# Reading a nanobody's interface with a ParE-like toxin

The target is a ParE-like toxin domain-containing protein from Cyanobacteriota, and its sequence here may represent a single domain. The binding site spans strands bearing aromatic and aliphatic side chains, along with neighboring helices and loops.

Target sequence: MKSFATADFWKAYAELSPEIKEQAQKAYQLWQENSLHPSLHFKKVGKNLWSARISGGYRALALKSGDDYYWIWIGNHDEYESFLN

Starting nanobody: QVQLVETGGGLVQPGGSLRLSCTASGYTSDNHEDNWVRQAPGKGLEWLSGISWDGSTIYYVDSVKGRFTISRDNAKNTLYLQMNSLQPDDTAVYFCARLVFLSRLNLEAYWGQGTQVTVSS

Backbone model:
Amino acid sequence: MKSFATADFWKAYAELSPEIKEQAQKAYQLWQENSLHPSLHFKKVGKNLWSARISGGYRALALKSGDDYYWIWIGNHDEYESFLN
Amino acid sequence: QVQLVETGGGLVQPGGSLRLSCTASGYTSDNHEDNWVRQAPGKGLEWLSGISWDGSTIYYVDSVKGRFTISRDNAKNTLYLQMNSLQPDDTAVYFCARLVFLSRLNLEAYWGQGTQVTVSS
């Protein structure tokens, strides 16, 4: 399983506070170790689209391609709800 | 289908420089991003840098910013990574990867076989 983040992800990531950036780094490290870890809530939310919890107020989105994941977005829960609808 | 081939790896002394090349062949739409990613012995993949198809957007991980430079030559369909001030912990297999966006929420990823970079005194 290979994974990294796209330019769009890094653009969104740059807008985050240092605290949320740290939480995102920890969440990604945890995801690499065990994508089924309960705190991540890693789940399919669209045809190729998968969601992970970064913190109570923040989510990240990945596109699945084959057995691999490419992170395309990160943001707060309100923006996440708008993205999905 | 896209095929990617990395070249330019080798053995260098600390403080040295190398230039990696990644040549693409096959059909690719304009909407893609090219990336350099490395894997140190016993470690996971580490993304280093990415560049848009037209060269307008470039990102680096903090650990290589100022030392590594990504570039592209679209006439040769080639991606480059200029690596300066190399240190032993830069030792890794270096991969290029192309993400081709078929739509906003659909991509295909293509990976090269990797090229070894060893930094040792």

The structures here are computed, so every effect on binding is a prediction rather than a measurement. Residues are numbered sequentially along each chain, not by an antibody scheme.

In the starting model, the nanobody's framework and its CDR1 and CDR3 loops gather around target Phe4. CDR1 and CDR2 meet the helix carrying target Ala7 and Trp10, while CDR3 reaches across target Leu63 and Tyr70. Each mutant is made from, and compared with, the best design so far, called the template.

## The helix contacts and the aromatic center

What happens when Glu33Asp shortens an acidic side chain in CDR1? The edit is predicted to impair binding severely. Glu33 rests against target Ala7 and hydrogen-bonds to its backbone, whereas Asp33 only grazes target Thr6 and Ala7. The charge is unchanged, so the likely problem is reach: aspartate is one methylene shorter.

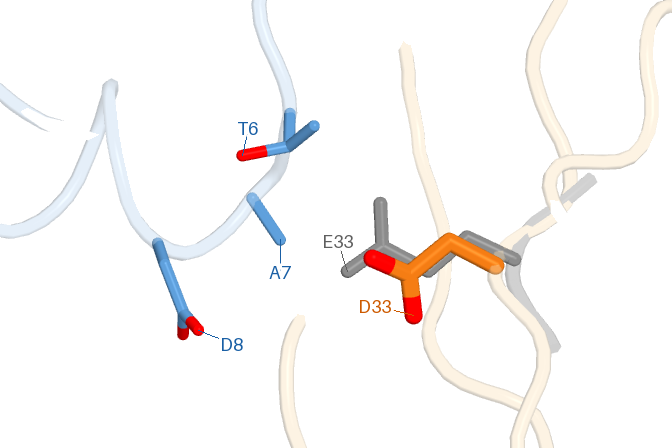
Glu33Asp beside target Thr6, Ala7 and Asp8, with the old side chain gray, the new one orange and target residues blue. Only one of the repeated predictions is pictured each time, with dashes for its possible hydrogen bonds; the text counts only contacts that most of the models share.

How does Leu99Met, a hydrophobic swap in CDR3, fare? It is predicted to impair binding sharply. Leu99 touches the rings of target Phe4 and Tyr70. Methionine keeps Tyr70 but trades Phe4 for target Thr6, suggesting that a flexible, unbranched chain fits this aromatic surface less well than leucine does.

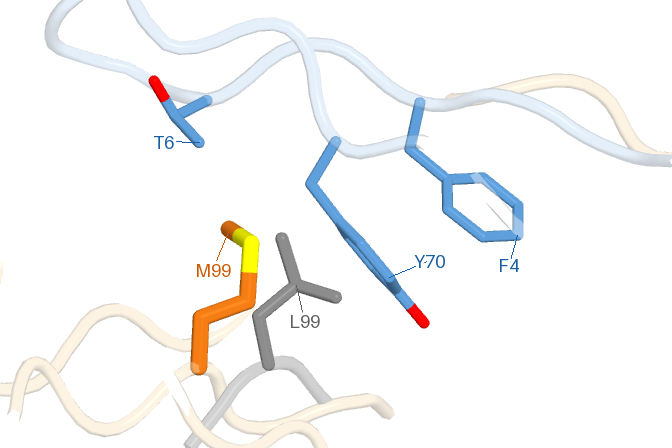
Leu99Met with target Phe4, Thr6 and Tyr70.

What does Tyr59Pro do in CDR2? It is predicted to improve binding, and this mutant becomes the template. Tyr59 lies against target Ala7 and Trp10. Proline makes no lasting contact of its own, but its binder neighbor Ile58 now meets both residues. The benefit may be indirect, with the smaller, more rigid proline letting Ile58 settle against the helix.

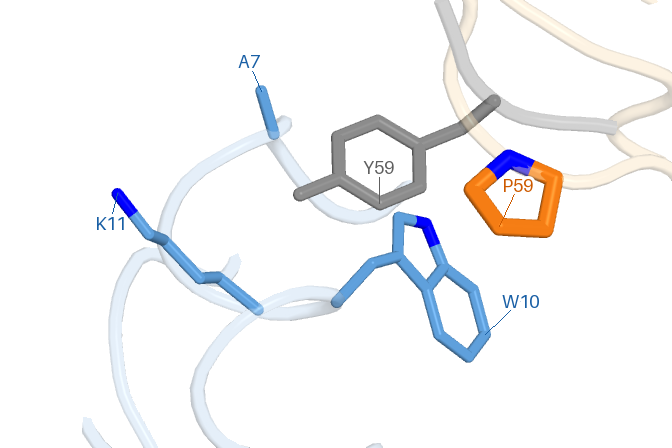
Tyr59Pro near target Ala7, Trp10 and Lys11.

Back in CDR3, what follows from Leu99Asn? This edit is predicted to impair binding greatly. Where leucine contacts target Phe4 and Tyr70, the mutant yields no reliable bound arrangement, so its contacts cannot be read. Asparagine is roughly leucine's shape, but its polar amide is probably costly to bury against those rings.

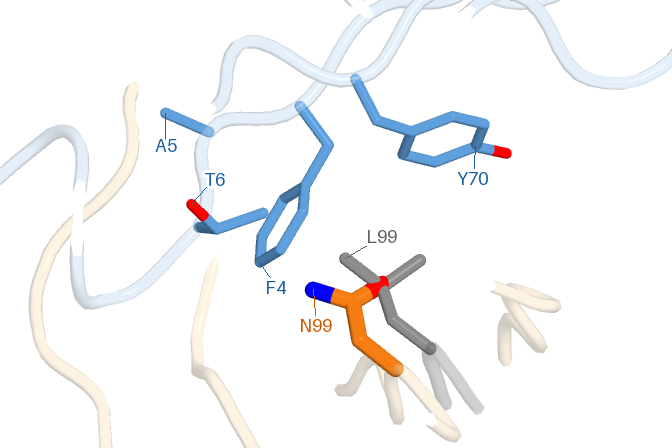
Leu99Asn with target Phe4, Ala5, Thr6 and Tyr70.

And if Glu33Ser puts a small hydroxyl group in CDR1? Predicted binding is strongly impaired. Serine keeps neither the packing nor the backbone hydrogen bond at target Ala7, and the nanobody shifts, with its Pro59 replacing Ile58 against target Ala7 and Trp10. Glu33 thus appears to help position the neighboring loop as well.

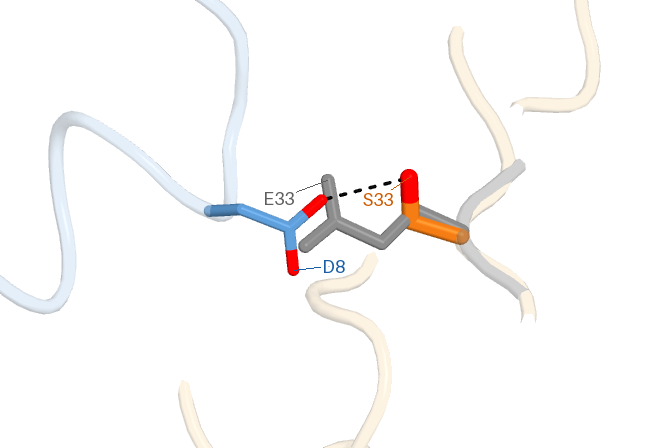
Glu33Ser near target Asp8, with the old binder laid onto the new pose.

## CDR3 and the target's strands

What is the effect of Leu107His, farther along CDR3? It is predicted to impair binding heavily. Leu107 nestles against target Leu63 and Tyr70 while its backbone hydrogen-bonds to target Ser65. With histidine, the nanobody cannot be placed with confidence. A flat, polar imidazole plausibly suits this greasy patch less well than leucine.

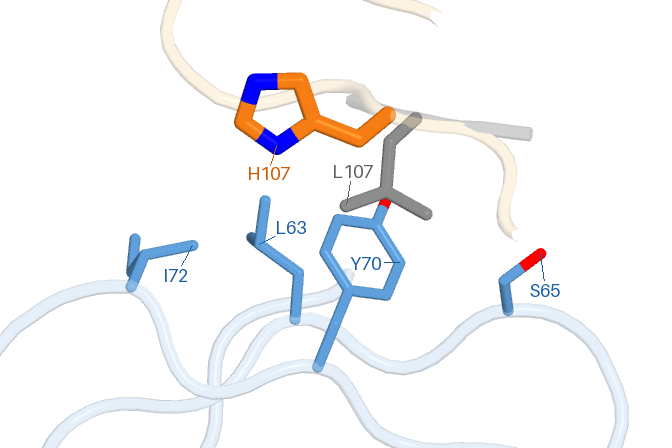
Leu107His among target Leu63, Ser65, Tyr70 and Ile72.

How does the interface respond to a new charge from Ala109Asp? The edit is predicted to improve binding and joins Pro59 in the template. Ala109 simply touches target Tyr70. Aspartate keeps that contact, adds hydrogen bonds to target Ser65 and Tyr70, and lies against target Asp68. That brings like charges close together, but the bonds to the hydroxyl groups seem to outweigh any repulsion.

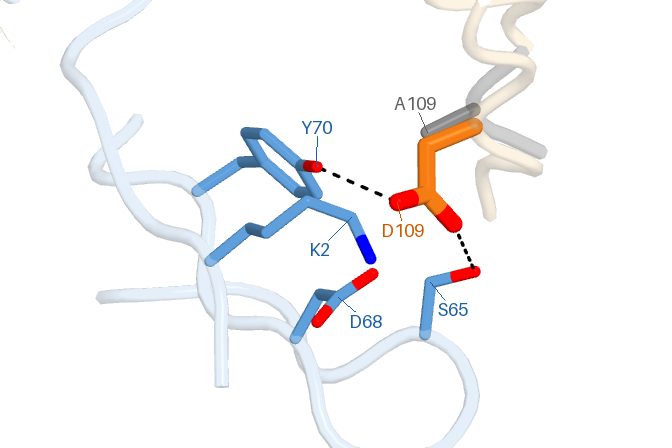
Ala109Asp with target Lys2, Ser65, Asp68 and Tyr70.

What comes of adding a hydroxyl to a CDR3 ring with Phe101Tyr? The mutant is predicted to bind far more weakly. In this template Phe101 only brushes target Thr6, and tyrosine does the same. The contacts do not explain the loss.

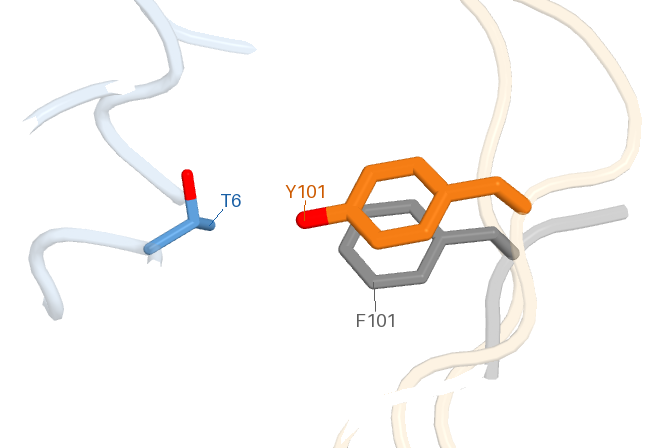
Phe101Tyr beside target Thr6.

## Around target Ala7 and Phe4

What if Glu33Gly removes the CDR1 side chain altogether? This is predicted to impair binding severely. The hydrogen bond and packing between position 33 and target Ala7 disappear. CDR2 contacts also rearrange: binder Ile58 leaves target Ala7 and Trp10, Pro59 takes its place, and binder Thr57 meets Ala7. As with aspartate and serine, the likely missing ingredient is a side chain long enough to reach the helix backbone.

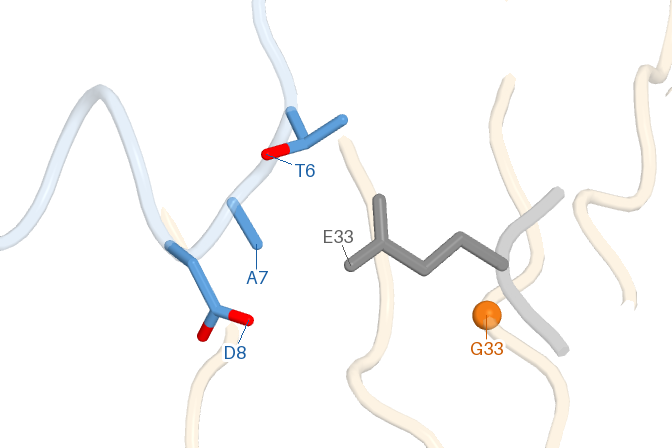
Glu33Gly near target Thr6, Ala7 and Asp8.

At the base of CDR3, how does the extra bulk of Ala97Ile play out? Modeled binding is greatly impaired. Both side chains touch target Phe4, but elsewhere binder Leu107 loses its backbone hydrogen bond to target Ser65, and binder Asp109 loses contact with target Asp68. The larger, branched isoleucine may act as a wedge that displaces the far side of the loop.

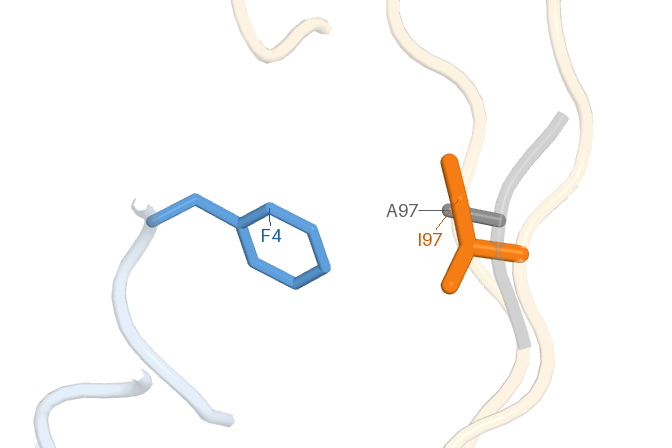
Ala97Ile beside target Phe4.

What does an acid do nearby, with Leu99Asp? It is predicted to impair binding drastically. Leucine's contacts with target Phe4 and Tyr70 give way to a complex too uncertain to interpret. Stripping water from a carboxylate is expensive, and this aromatic surface probably offers little in return.

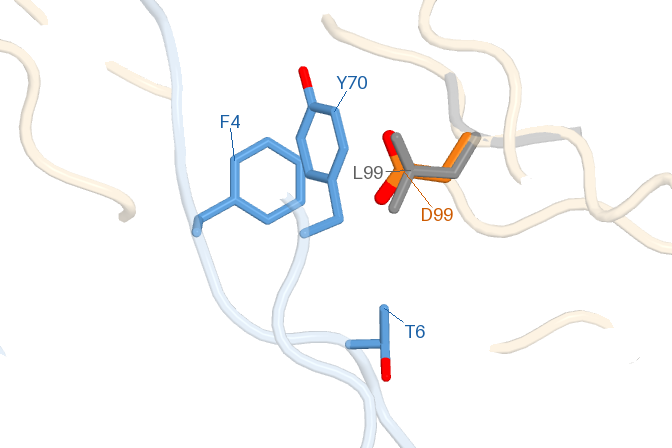
Leu99Asp with target Phe4, Thr6 and Tyr70, the mutant laid onto the earlier design's pose.

## From target Phe83 to Tyr70

Does exchanging one positive CDR3 residue for another, Arg104Lys, make a difference? Predicted binding is essentially unchanged, and the template keeps arginine. Arg104 makes only glancing contact with target Leu63 and Phe83, and lysine just skims Leu63. Neither seems to contribute much directly, although this swap says nothing about whether the charge matters.

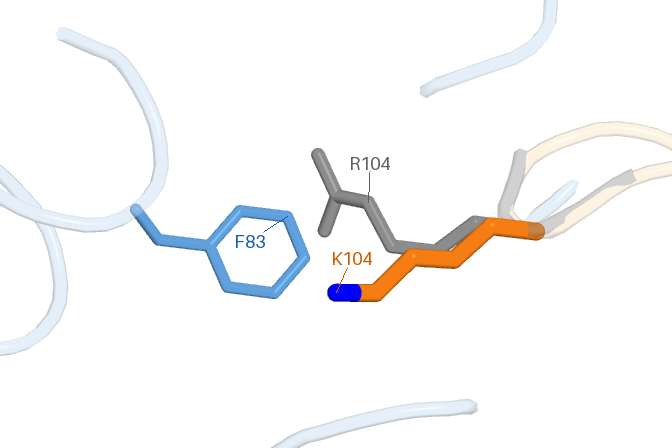
Arg104Lys near target Phe83.

What happens when Asp109Trp trades the acid for a large ring? The edit is predicted to impair binding strongly, and no dependable model of the complex emerges. Tryptophan cannot reproduce the carboxylate's hydrogen bonds to target Ser65 and Tyr70. Since alanine also lacks those bonds yet fits here, bulk is probably part of the problem.

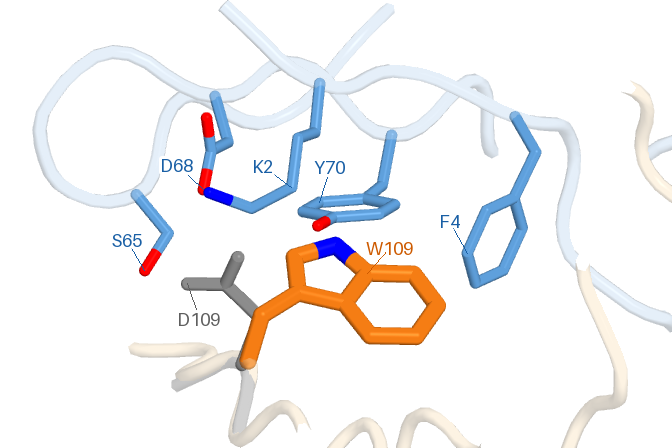
Asp109Trp with target Lys2, Phe4, Ser65, Asp68 and Tyr70, the mutant laid onto the earlier design's pose.

How does Leu99Tyr fare, bringing a ring to the target's own aromatics? It is predicted to impair binding by a wide margin. Leucine fits against target Phe4 and Tyr70, while the tyrosine mutant has no trustworthy placement. Taken with methionine, asparagine and aspartate, this suggests that the position needs leucine's size and shape as well as its hydrophobicity.

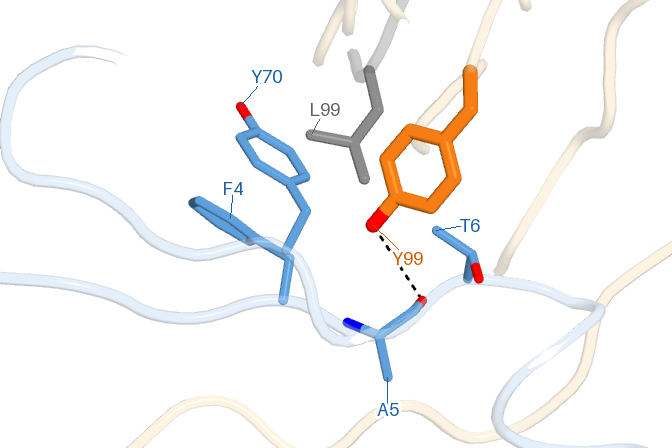
Leu99Tyr among target Phe4, Ala5, Thr6 and Tyr70.

## The loops facing target Thr6, Ala7 and Trp10

What does Thr57Lys, a longer and positively charged side chain in CDR2, bring? Predicted binding is badly impaired. Thr57 has no consistent contact with the target, yet with lysine the nanobody's position becomes uncertain. The contacts offer no explanation, though an effect on the loop's shape is possible.

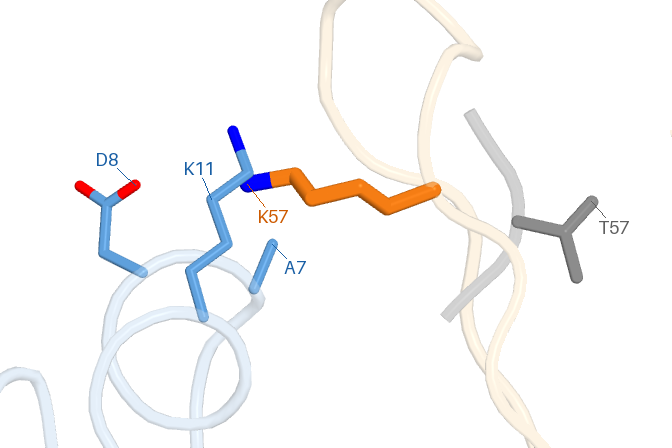
Thr57Lys near target Ala7, Asp8 and Lys11, the mutant laid onto the earlier design's pose.

Next door, what is the result of Ile58Tyr? It is predicted to impair binding sharply. Ile58 sits against target Ala7 and Trp10, and the tyrosine mutant gives no convincing bound structure. The long phenol side chain may be too large for the space that isoleucine occupies.

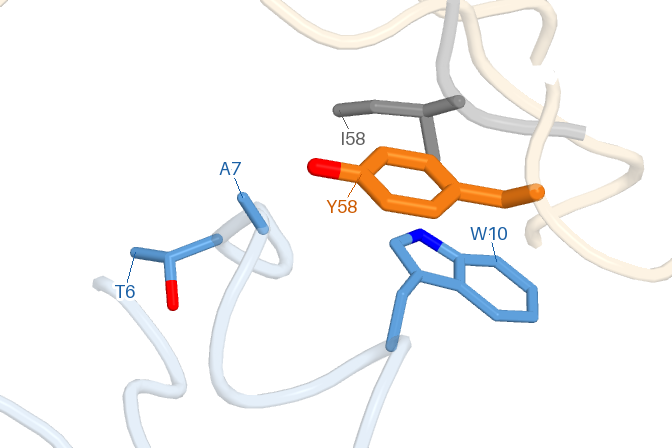
Ile58Tyr with target Thr6, Ala7 and Trp10.

What about Ile58Leu, which keeps the size and moves the branch point? This too is predicted to impair binding greatly. Leucine still meets target Ala7 and Trp10, and binder Pro59 gains contact with Trp10, but binder Leu107 loses its backbone hydrogen bond to target Ser65. Isoleucine's exact shape may help seat the whole nanobody, so that a small change in CDR2 is felt in CDR3.

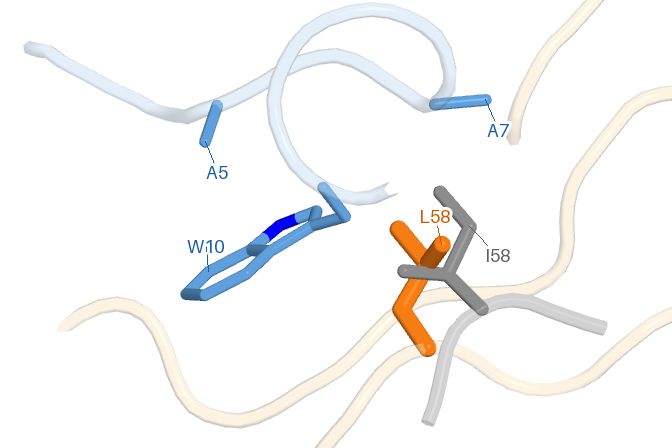
Ile58Leu with target Ala5, Ala7 and Trp10.

How does CDR3 respond when Phe101Ser removes its ring? The edit is predicted to impair binding severely. Phenylalanine has only a faint contact with target Thr6, yet the serine mutant cannot be reliably positioned. That contact accounts for neither this result nor the tyrosine one. A purely nonpolar ring may instead support the loop's own conformation.

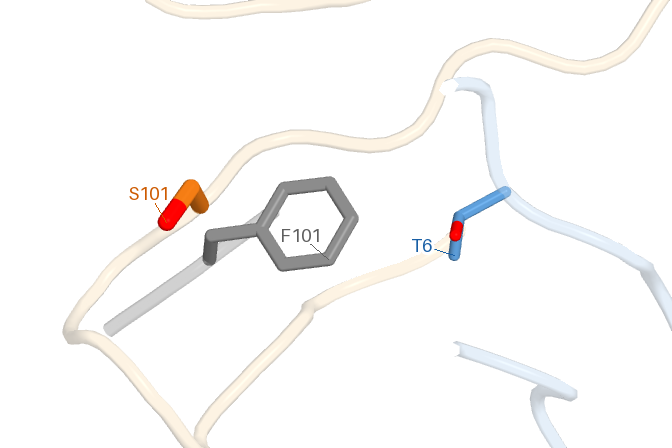
Phe101Ser beside target Thr6.

## The interface as a whole

The best design carries Tyr59Pro and Ala109Asp. Together they are predicted to improve binding greatly over the starting nanobody, and the interface is modeled with confidence.

Final nanobody: QVQLVETGGGLVQPGGSLRLSCTASGYTSDNHEDNWVRQAPGKGLEWLSGISWDGSTIPYVDSVKGRFTISRDNAKNTLYLQMNSLQPDDTAVYFCARLVFLSRLNLEDYWGQGTQVTVSS

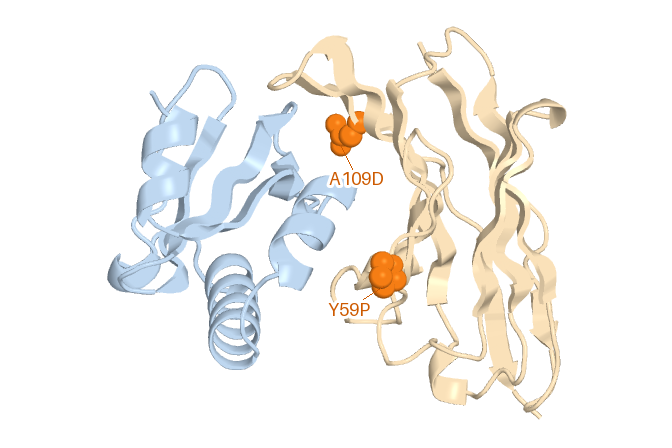
The whole final complex, with the target pale blue, the binder pale orange and the side chains changed by Tyr59Pro and Ala109Asp as orange spheres.

On the strands, the predictions favor a closely fitted, mostly hydrophobic surface. Binder Asn35, Val37, Trp47, Ala97, Leu99 and Trp111 surround target Phe4, while binder Leu107 covers target Leu63 and Tyr70. Among the side chains tried, the preference is for a small alanine at 97 and leucine at both 99 and 107. Binder Leu45, Leu105 and Asn106 extend the interface to target Lys2, Phe83 and Asn48 respectively, though no edit tests them.

Around that core, the predictions favor well-placed acids: a long glutamate at 33 to reach the backbone of target Ala7, and aspartate at 109 to hydrogen-bond with target Ser65 and Tyr70. Against target Ala7 and Trp10, they favor isoleucine at 58 followed by proline at 59.

The edits to avoid, on these predictions, are shortening position 33, putting polar groups at 99 or 107, and placing bulky side chains at 58, 97, 99 or 109. Binder Thr57 and Phe101 are best kept despite making little direct contact. Even conservative swaps deserve caution, because this target appears to select for reach and shape as much as for chemical class.